# A nanobody interface with a Lebetimonas CDC27 family protein

The target was a CDC27 family protein, or possibly one domain of it, from an unclassified Lebetimonas. Its site was a largely helical surface of aromatic and aliphatic side chains mixed with lysines, together with a short polar loop.

Target sequence: MTLAKNYYKNGDYENALKWAKNANLQNKNKPESWIIVAKSLYKLNQKQKAIKILKIYYDYTKNKDILNIIERMKNGETF

The starting binder was a 113-residue nanobody, numbered here sequentially along the chain: DVQLQASGGGSVQAGGSLRLSCVASQNISSLDSMGWYRQVPGSQRERVALIFEDLTYYAGSVEGRFTISRDNAKNSIYLQMNNLKPEDSAVYYCRALADGVYWGQGTQVTVSS

The two are predicted to dock like this:
Amino acid sequence: MTLAKNYYKNGDYENALKWAKNANLQNKNKPESWIIVAKSLYKLNQKQKAIKILKIYYDYTKNKDILNIIERMKNGETF
Amino acid sequence: DVQLQASGGGSVQAGGSLRLSCVASQNISSLDSMGWYRQVPGSQRERVALIFEDLTYYAGSVEGRFTISRDNAKNSIYLQMNNLKPEDSAVYYCRALADGVYWGQGTQVTVSS
């Protein structure tokens, strides 16, 4: 997961996306993998897919932190 | 409407394995997500596993023991259940999310000590 986070912080959203998906495949149900996938897609101008992924994750987990991220994306906030 | 057909339940001793299958009436690549829930009598359905594209989620109680997978060619998802415990005994339901929520008929899993 650290690798995907570092790519995200450095603005390499394509690699952030790739390695977040890899971390999810190897992992371990950490919300970070779903969140980094969504945030990377958001930065890659795929806002609707980013929101869809987070809605699916929220519907299943009921993790309230996810709702905050969805609202911020709908409002066009910077991540 | 999405129709879901779950199968593969049965009785097994603790430590054993079972594989559940769920076949969808539509191309599963067109659905938002699919997953497995389970329910014991008197309780709400509890989340077990979720798959969307190449992303997965598992409930903490089954992580490391259960694996969800999909086969788009067969319009199916699967739940491989290893190292089963008596507390895994439940009716297992397949669930799809699309333009609404769709449920399959349950399949009973019974794990004896």
């Amino acid at each position: 997961m650290t690798l995907a986070k570092n790519y995200y912080k450095n603005g390499d959203y394509e690699n952030a996306l790739k390695w977040a998906k890899n971390a999810n495949l190897q992992n371990k149900n950490k919300p970070e993998s779903w969140i980094i996938v969504a945030k990377s897609l958001y930065k890659l101008n795929q806002k609707q897919k980013a929101i869809k992924i987070l809605k699916i994750y929220y519907d299943y987990t009921k993790n309230k932190d996810i709702l905050n991220i969805i609202e911020r994306m709908k409002n066009g906030e910077t991540f | 409407d999405v129709q879901l057909q779950a199968s593969g339940g049965g009785s097994v001793q603790a430590g054993g394995s079972l594989r559940l299958s769920c076949v969808a009436s539509q191309n599963i690549s067109s659905l938002d997500s699919m997953g497995w829930y389970r329910q014991v009598p008197g309780s709400q359905r509890e989340r077990v596993a979720l798959i969307f594209e190449d992303l997965t989620y598992y409930a903490g109680s089954v992580e490391g023991r259960f694996t969800i997978s999909r086969d788009n060619a067969k319009n199916s998802i699967y739940l491989q259940m290893n190292n089963l415990k008596p507390e895994d005994s439940a009716v297992y339901y397949c669930r799809a999310l699309a333009d609404g929520v769709y449920w399959g008929q349950g399949t009973q899993v019974t794990v004896s000590s």

All structures and binding outcomes below were computed, and none was measured. Each mutant was made from, and compared with, the best design up to that point, called the parent sequence.

## The CDR2 loop

The predicted effect of L55G, in CDR2, was a large decrease in binding. The leucine had rested against target N24, W34 and V37, and the mutant could not be placed reliably. Removing the side chain probably emptied a hydrophobic contact central to the interface.

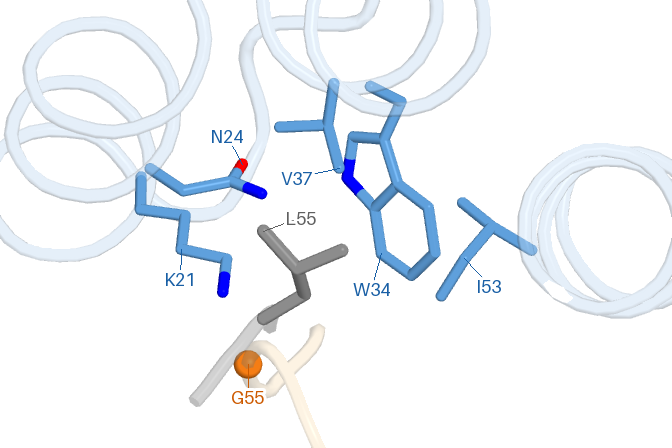
L55G near target N24, W34 and V37, with the old side chain gray, the new one orange and target residues blue. The close-ups each come from a single predicted structure, whose polar contacts are dashed; a bond that most other predictions lack is treated as absent in the text.

With F52D and D54E, both in CDR2, the interface was predicted to bind far worse. The phenylalanine had covered target K52, I53 and I56, and the aspartate had touched target K21. No dependable complex emerged. A carboxylate would suit the isoleucines poorly, although the two substitutions were not separated.

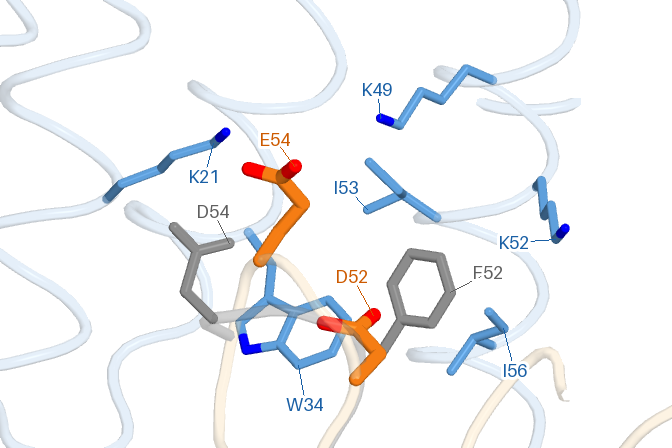
F52D and D54E, laid onto the earlier design's pose, near target K21, K52, I53 and I56.

Between the parent sequence and the CDR2 mutant Y57G, the better predicted binder by far was the mutant. The binder's tyrosine had lain against target N29, Y57, Y60 and T61, whereas glycine only grazed target K28, W34 and Y60. Binder A59 gained a backbone hydrogen bond to target Y60, while binder R47 lost its bond to that residue's backbone. The ring may have crowded the site, or glycine may have let the loop settle. Y57G was carried forward.

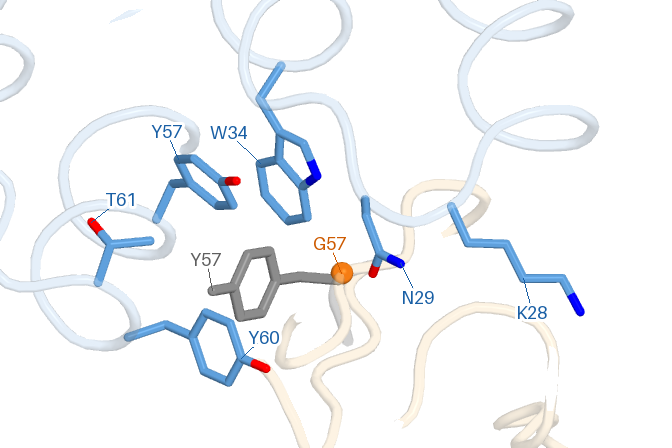
Y57G near target K28, N29, W34, Y57, Y60 and T61.

The CDR2 pair L50Y and A59T brought a predicted decrease in binding. Tyrosine kept the leucine's contacts with target W34 and Y60 but not I56. Backbone hydrogen bonds to target Y60 disappeared at binder positions 48 and 59 and new bonds appeared at 33 and 34, suggesting an unfavorable shift around that ring.

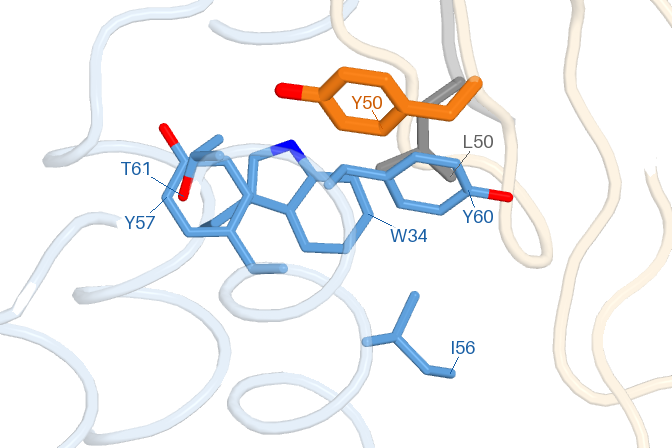
L50Y near target W34, I56 and Y60.

The mutant combining F52Y, L55V and A59Q in CDR2 was predicted to bind far worse. The original residues had engaged the target's isoleucines, W34 and Y60, respectively, but the mutant had no trustworthy placement. This comparison alone could not apportion the loss.

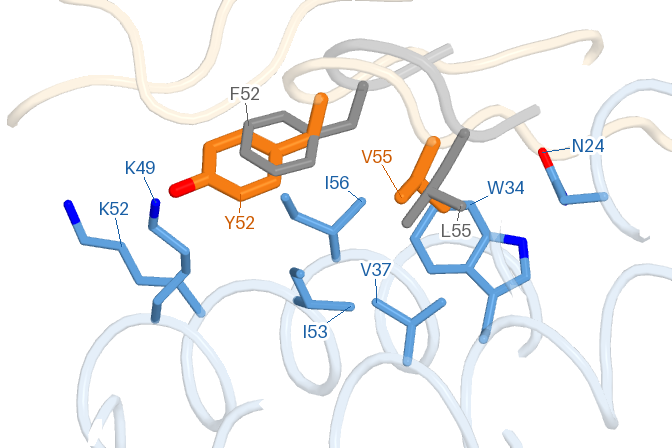
F52Y and L55V near target W34, V37, K52, I53 and I56.

## CDR1, CDR3 and the end of CDR2

Of the parent sequence and the CDR1 mutant S30D with M34V, the predictions strongly favored the parent. Neither position made steady target contact before or after, so the contacts did not explain the result.

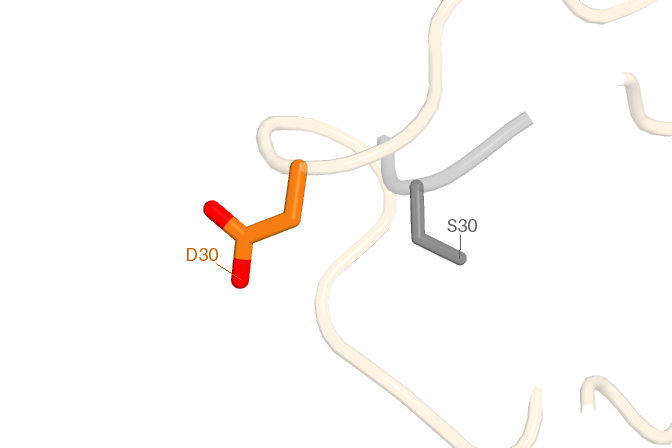
S30D, with no target residue close enough to be drawn.

For L97P in CDR3, the computed change was a large decrease in binding. Light contacts with target I56 and D59 vanished, as did hydrogen bonds from binder T56 to target N24 and binder A59 to target Y60. Proline restricts the backbone, and the distant losses suggested that it disturbed the binder's seating.

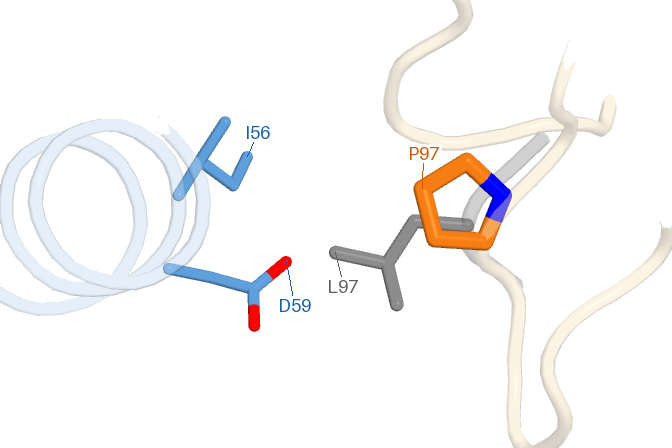
L97P near target I56 and D59.

With G57I and Y58H in CDR2, predicted binding was far worse. Isoleucine pressed against target N29, Y57 and Y60, much as the original tyrosine had. Histidine retained contact with target K28 and added a backbone hydrogen bond to target N29, but binder V48 lost its bond to target Y60. Renewed bulk at binder position 57 was a plausible cause, though histidine may have contributed.

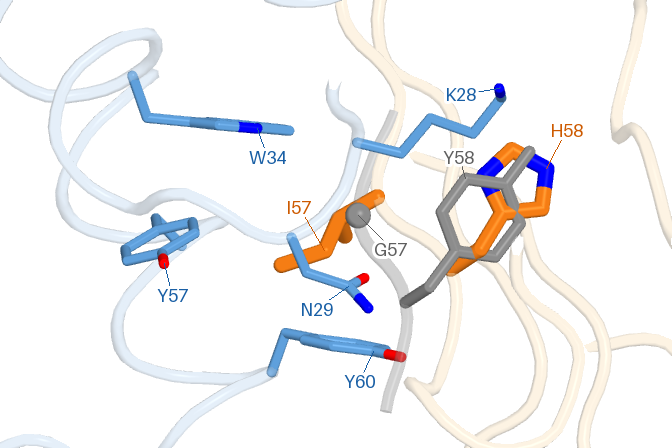
G57I and Y58H near target K28, N29, Y57 and Y60.

## The salt bridges and the surroundings of target Y60

Set against the mutant carrying D32E in CDR1, T56L in CDR2 and R95S in CDR3, the parent sequence was much the better predicted binder. Glutamate preserved the salt bridge with target K52. Leucine kept backbone hydrogen bonds to target N24 and W34 but lacked threonine's additional bond to N24. Serine gave up the salt bridge with target D59, and binder R47 came near the like-charged target K62. Poorer charge pairing was one possible cause.

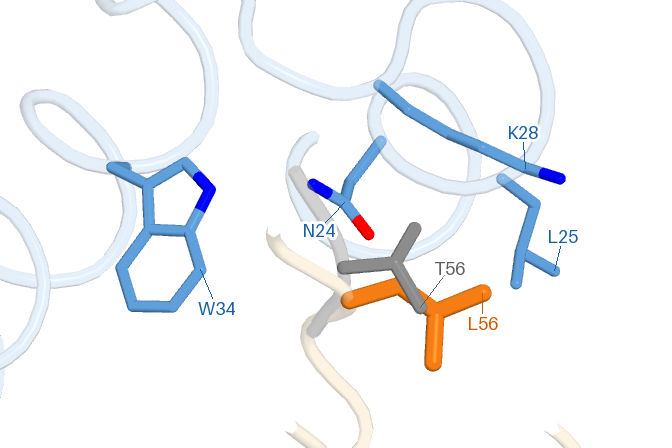
T56L near target N24, L25, K28 and W34.

D32N with R95D gave a large predicted decrease in binding, and the complex could not be modelled with confidence. The original residues had formed salt bridges with target K52 and D59. Neutralizing one and reversing the other presumably replaced attraction with some repulsion.

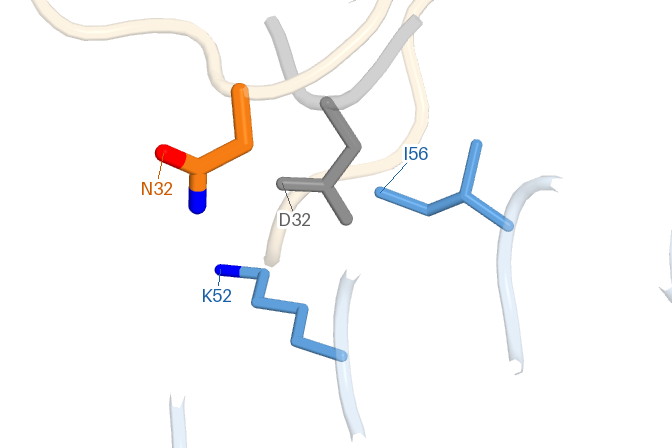
D32N near target K52 and I56.

The interface of the D32S and L50F mutant was predicted to bind worse. Serine abandoned the salt bridge with target K52. Phenylalanine reached target Y57 and T61 but left I56, and binder V48 and A59 lost their backbone bonds to target Y60. The resemblance to the L50Y mutant suggested that rings fitted poorly here, although neither was tested alone.

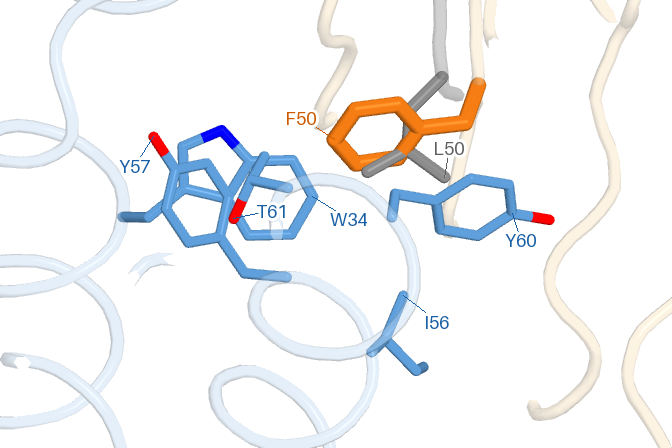
L50F near target W34, I56, Y57, Y60 and T61.

Between the parent sequence and A59H, neither was clearly the better predicted binder, and the parent was kept. Histidine made the same backbone hydrogen bond to target Y60 as alanine, an interaction that needs no particular side chain.

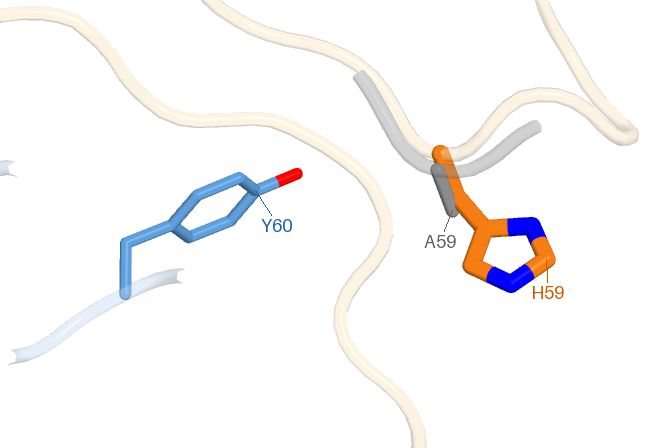
A59H near target Y60.

D54M in CDR2 produced a computed decrease in binding. In the parent sequence, the aspartate lay against target K21 and formed a salt bridge with it, whereas methionine merely brushed target N24. The lysine evidently favored a charged partner over a hydrophobic one.

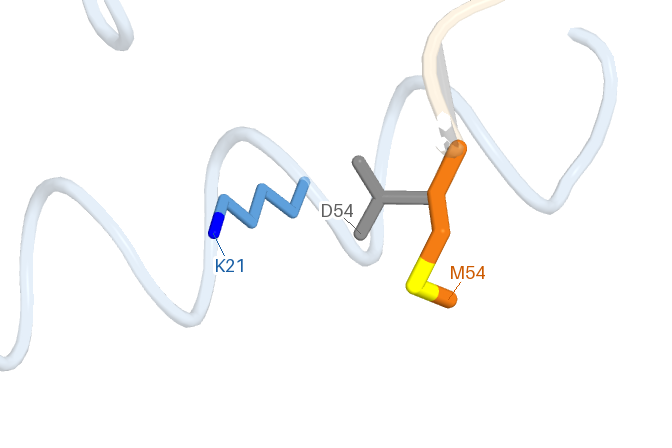
D54M near target K21.

## CDR2 and its neighboring loops

With L55V alone, the interface was predicted to bind far worse. Leucine had contacted target N24, W34, V37 and I53, and the valine mutant had no reliable placement. Valine is shorter and branches nearer the backbone, so reach and shape probably mattered as well as hydrophobicity. This substitution could have accounted for the loss in the earlier triple mutant containing it.

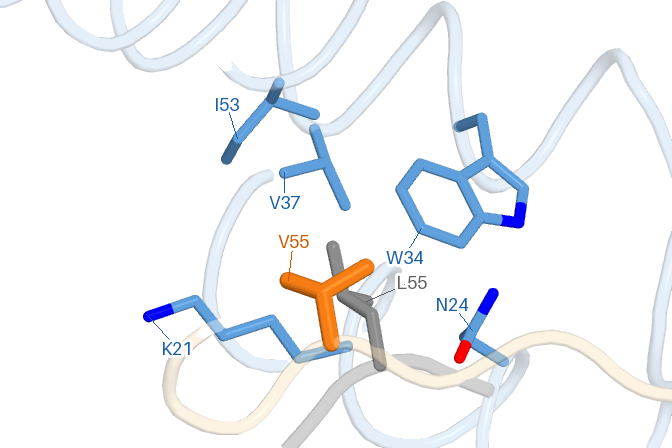
L55V near target N24, W34, V37 and I53.

Of the parent sequence and the CDR2 mutant T56V with Y58L, the better predicted binder was the mutant. Valine gave up threonine's extra bond to target N24, kept the backbone bonds to target N24 and W34, and touched target K28. Leucine retained contact with that lysine and added a hydrogen bond between their backbones. Binder framework residue E63 also bonded to the lysine's backbone. A closer fit to the target's loop probably helped, and both substitutions were carried forward.

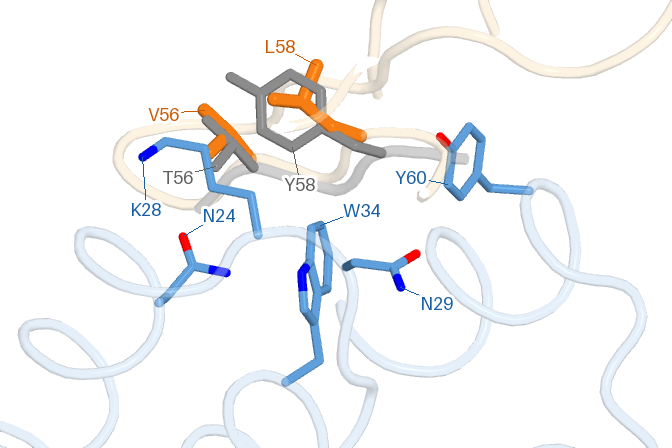
T56V and Y58L near target N24, K28, N29 and W34.

For L50F and L58I in CDR2 with L97I in CDR3, the predicted change was a large decrease in binding. The leucines had contacted target W34, I56 and Y60, the loop at K28, and I56 and D59, respectively. No credible complex remained. All three replacements were hydrophobic, which pointed to shape without identifying the position responsible.

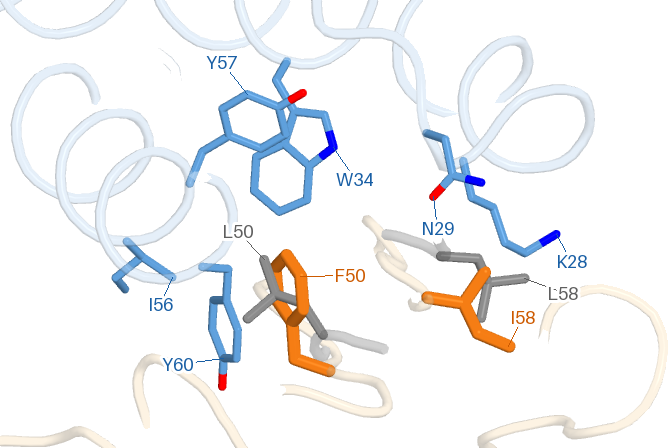
L50F and L58I near target K28, W34, I56 and Y60.

The CDR3 mutant D99G was predicted to bind about as well as the parent sequence, which was retained. Neither residue made steady contact with the target.

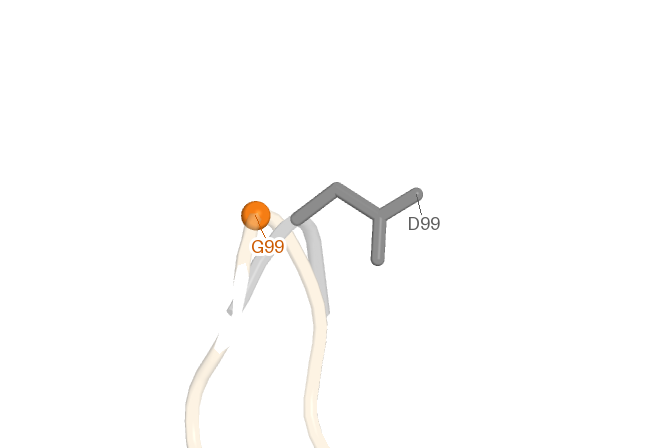
D99G, with no target residue close enough to be drawn.

Between the parent sequence and the mutant with S29L in CDR1 and F52Y and V56Q in CDR2, the predictions favored the mutant. Tyrosine preserved the ring's contacts with target K52, I53 and I56 and added a hydrogen bond to target K49. Glutamine kept valine's contacts, and position 29 stayed clear of the target. The new bond was an attractive explanation, but no substitution was isolated. All three were kept.

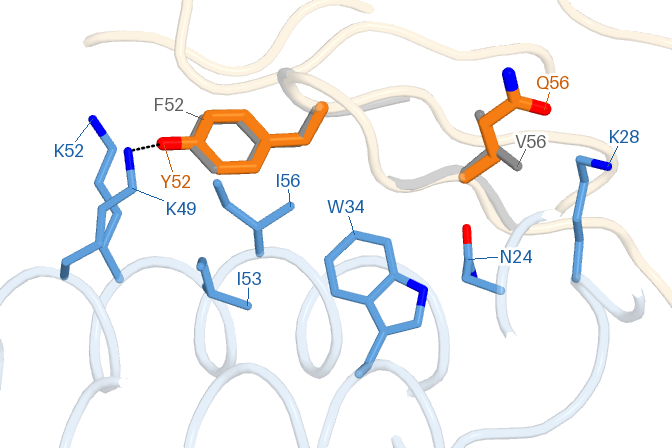
F52Y and V56Q near target N24, K28, W34, K49, K52, I53 and I56.

## What the target wants from a binder

The best design carried S29L, F52Y, T56Q, Y57G and Y58L. Its interface was modelled confidently, and it was predicted to bind far better than the starting nanobody.

Final sequence: DVQLQASGGGSVQAGGSLRLSCVASQNILSLDSMGWYRQVPGSQRERVALIYEDLQGLAGSVEGRFTISRDNAKNSIYLQMNNLKPEDSAVYYCRALADGVYWGQGTQVTVSS

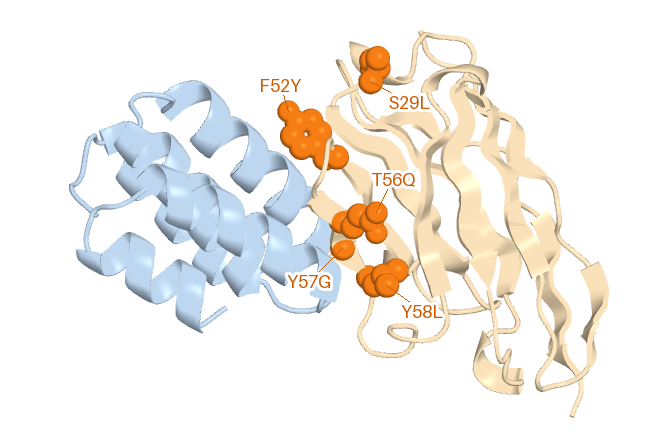
The final complex, with the target pale blue, the binder pale orange and side chains that differ from the start as orange spheres.

The predictions favored an interface carried by CDR2, with leucine at binder position 55 against target W34 and V37, and an aromatic ring at 52 over target I53 and I56. Glycine at 57 gave the only gain traceable to one substitution. The best design also kept leucine at 50 and 58, while position 56 bonded through its backbone and accepted threonine, valine or glutamine.

Around this core, the favored designs paired binder D32, E53 and D54 with target K52, K49 and K21, and binder R95 with target D59. The predictions argued against shortening binder L55, placing proline at 97 or replacing D54 with a hydrophobic residue. Less certainly, because these changes came in combinations, they disfavored rings at 50, charge at 52, renewed bulk at 57 and breaking the salt bridges at 32 and 95.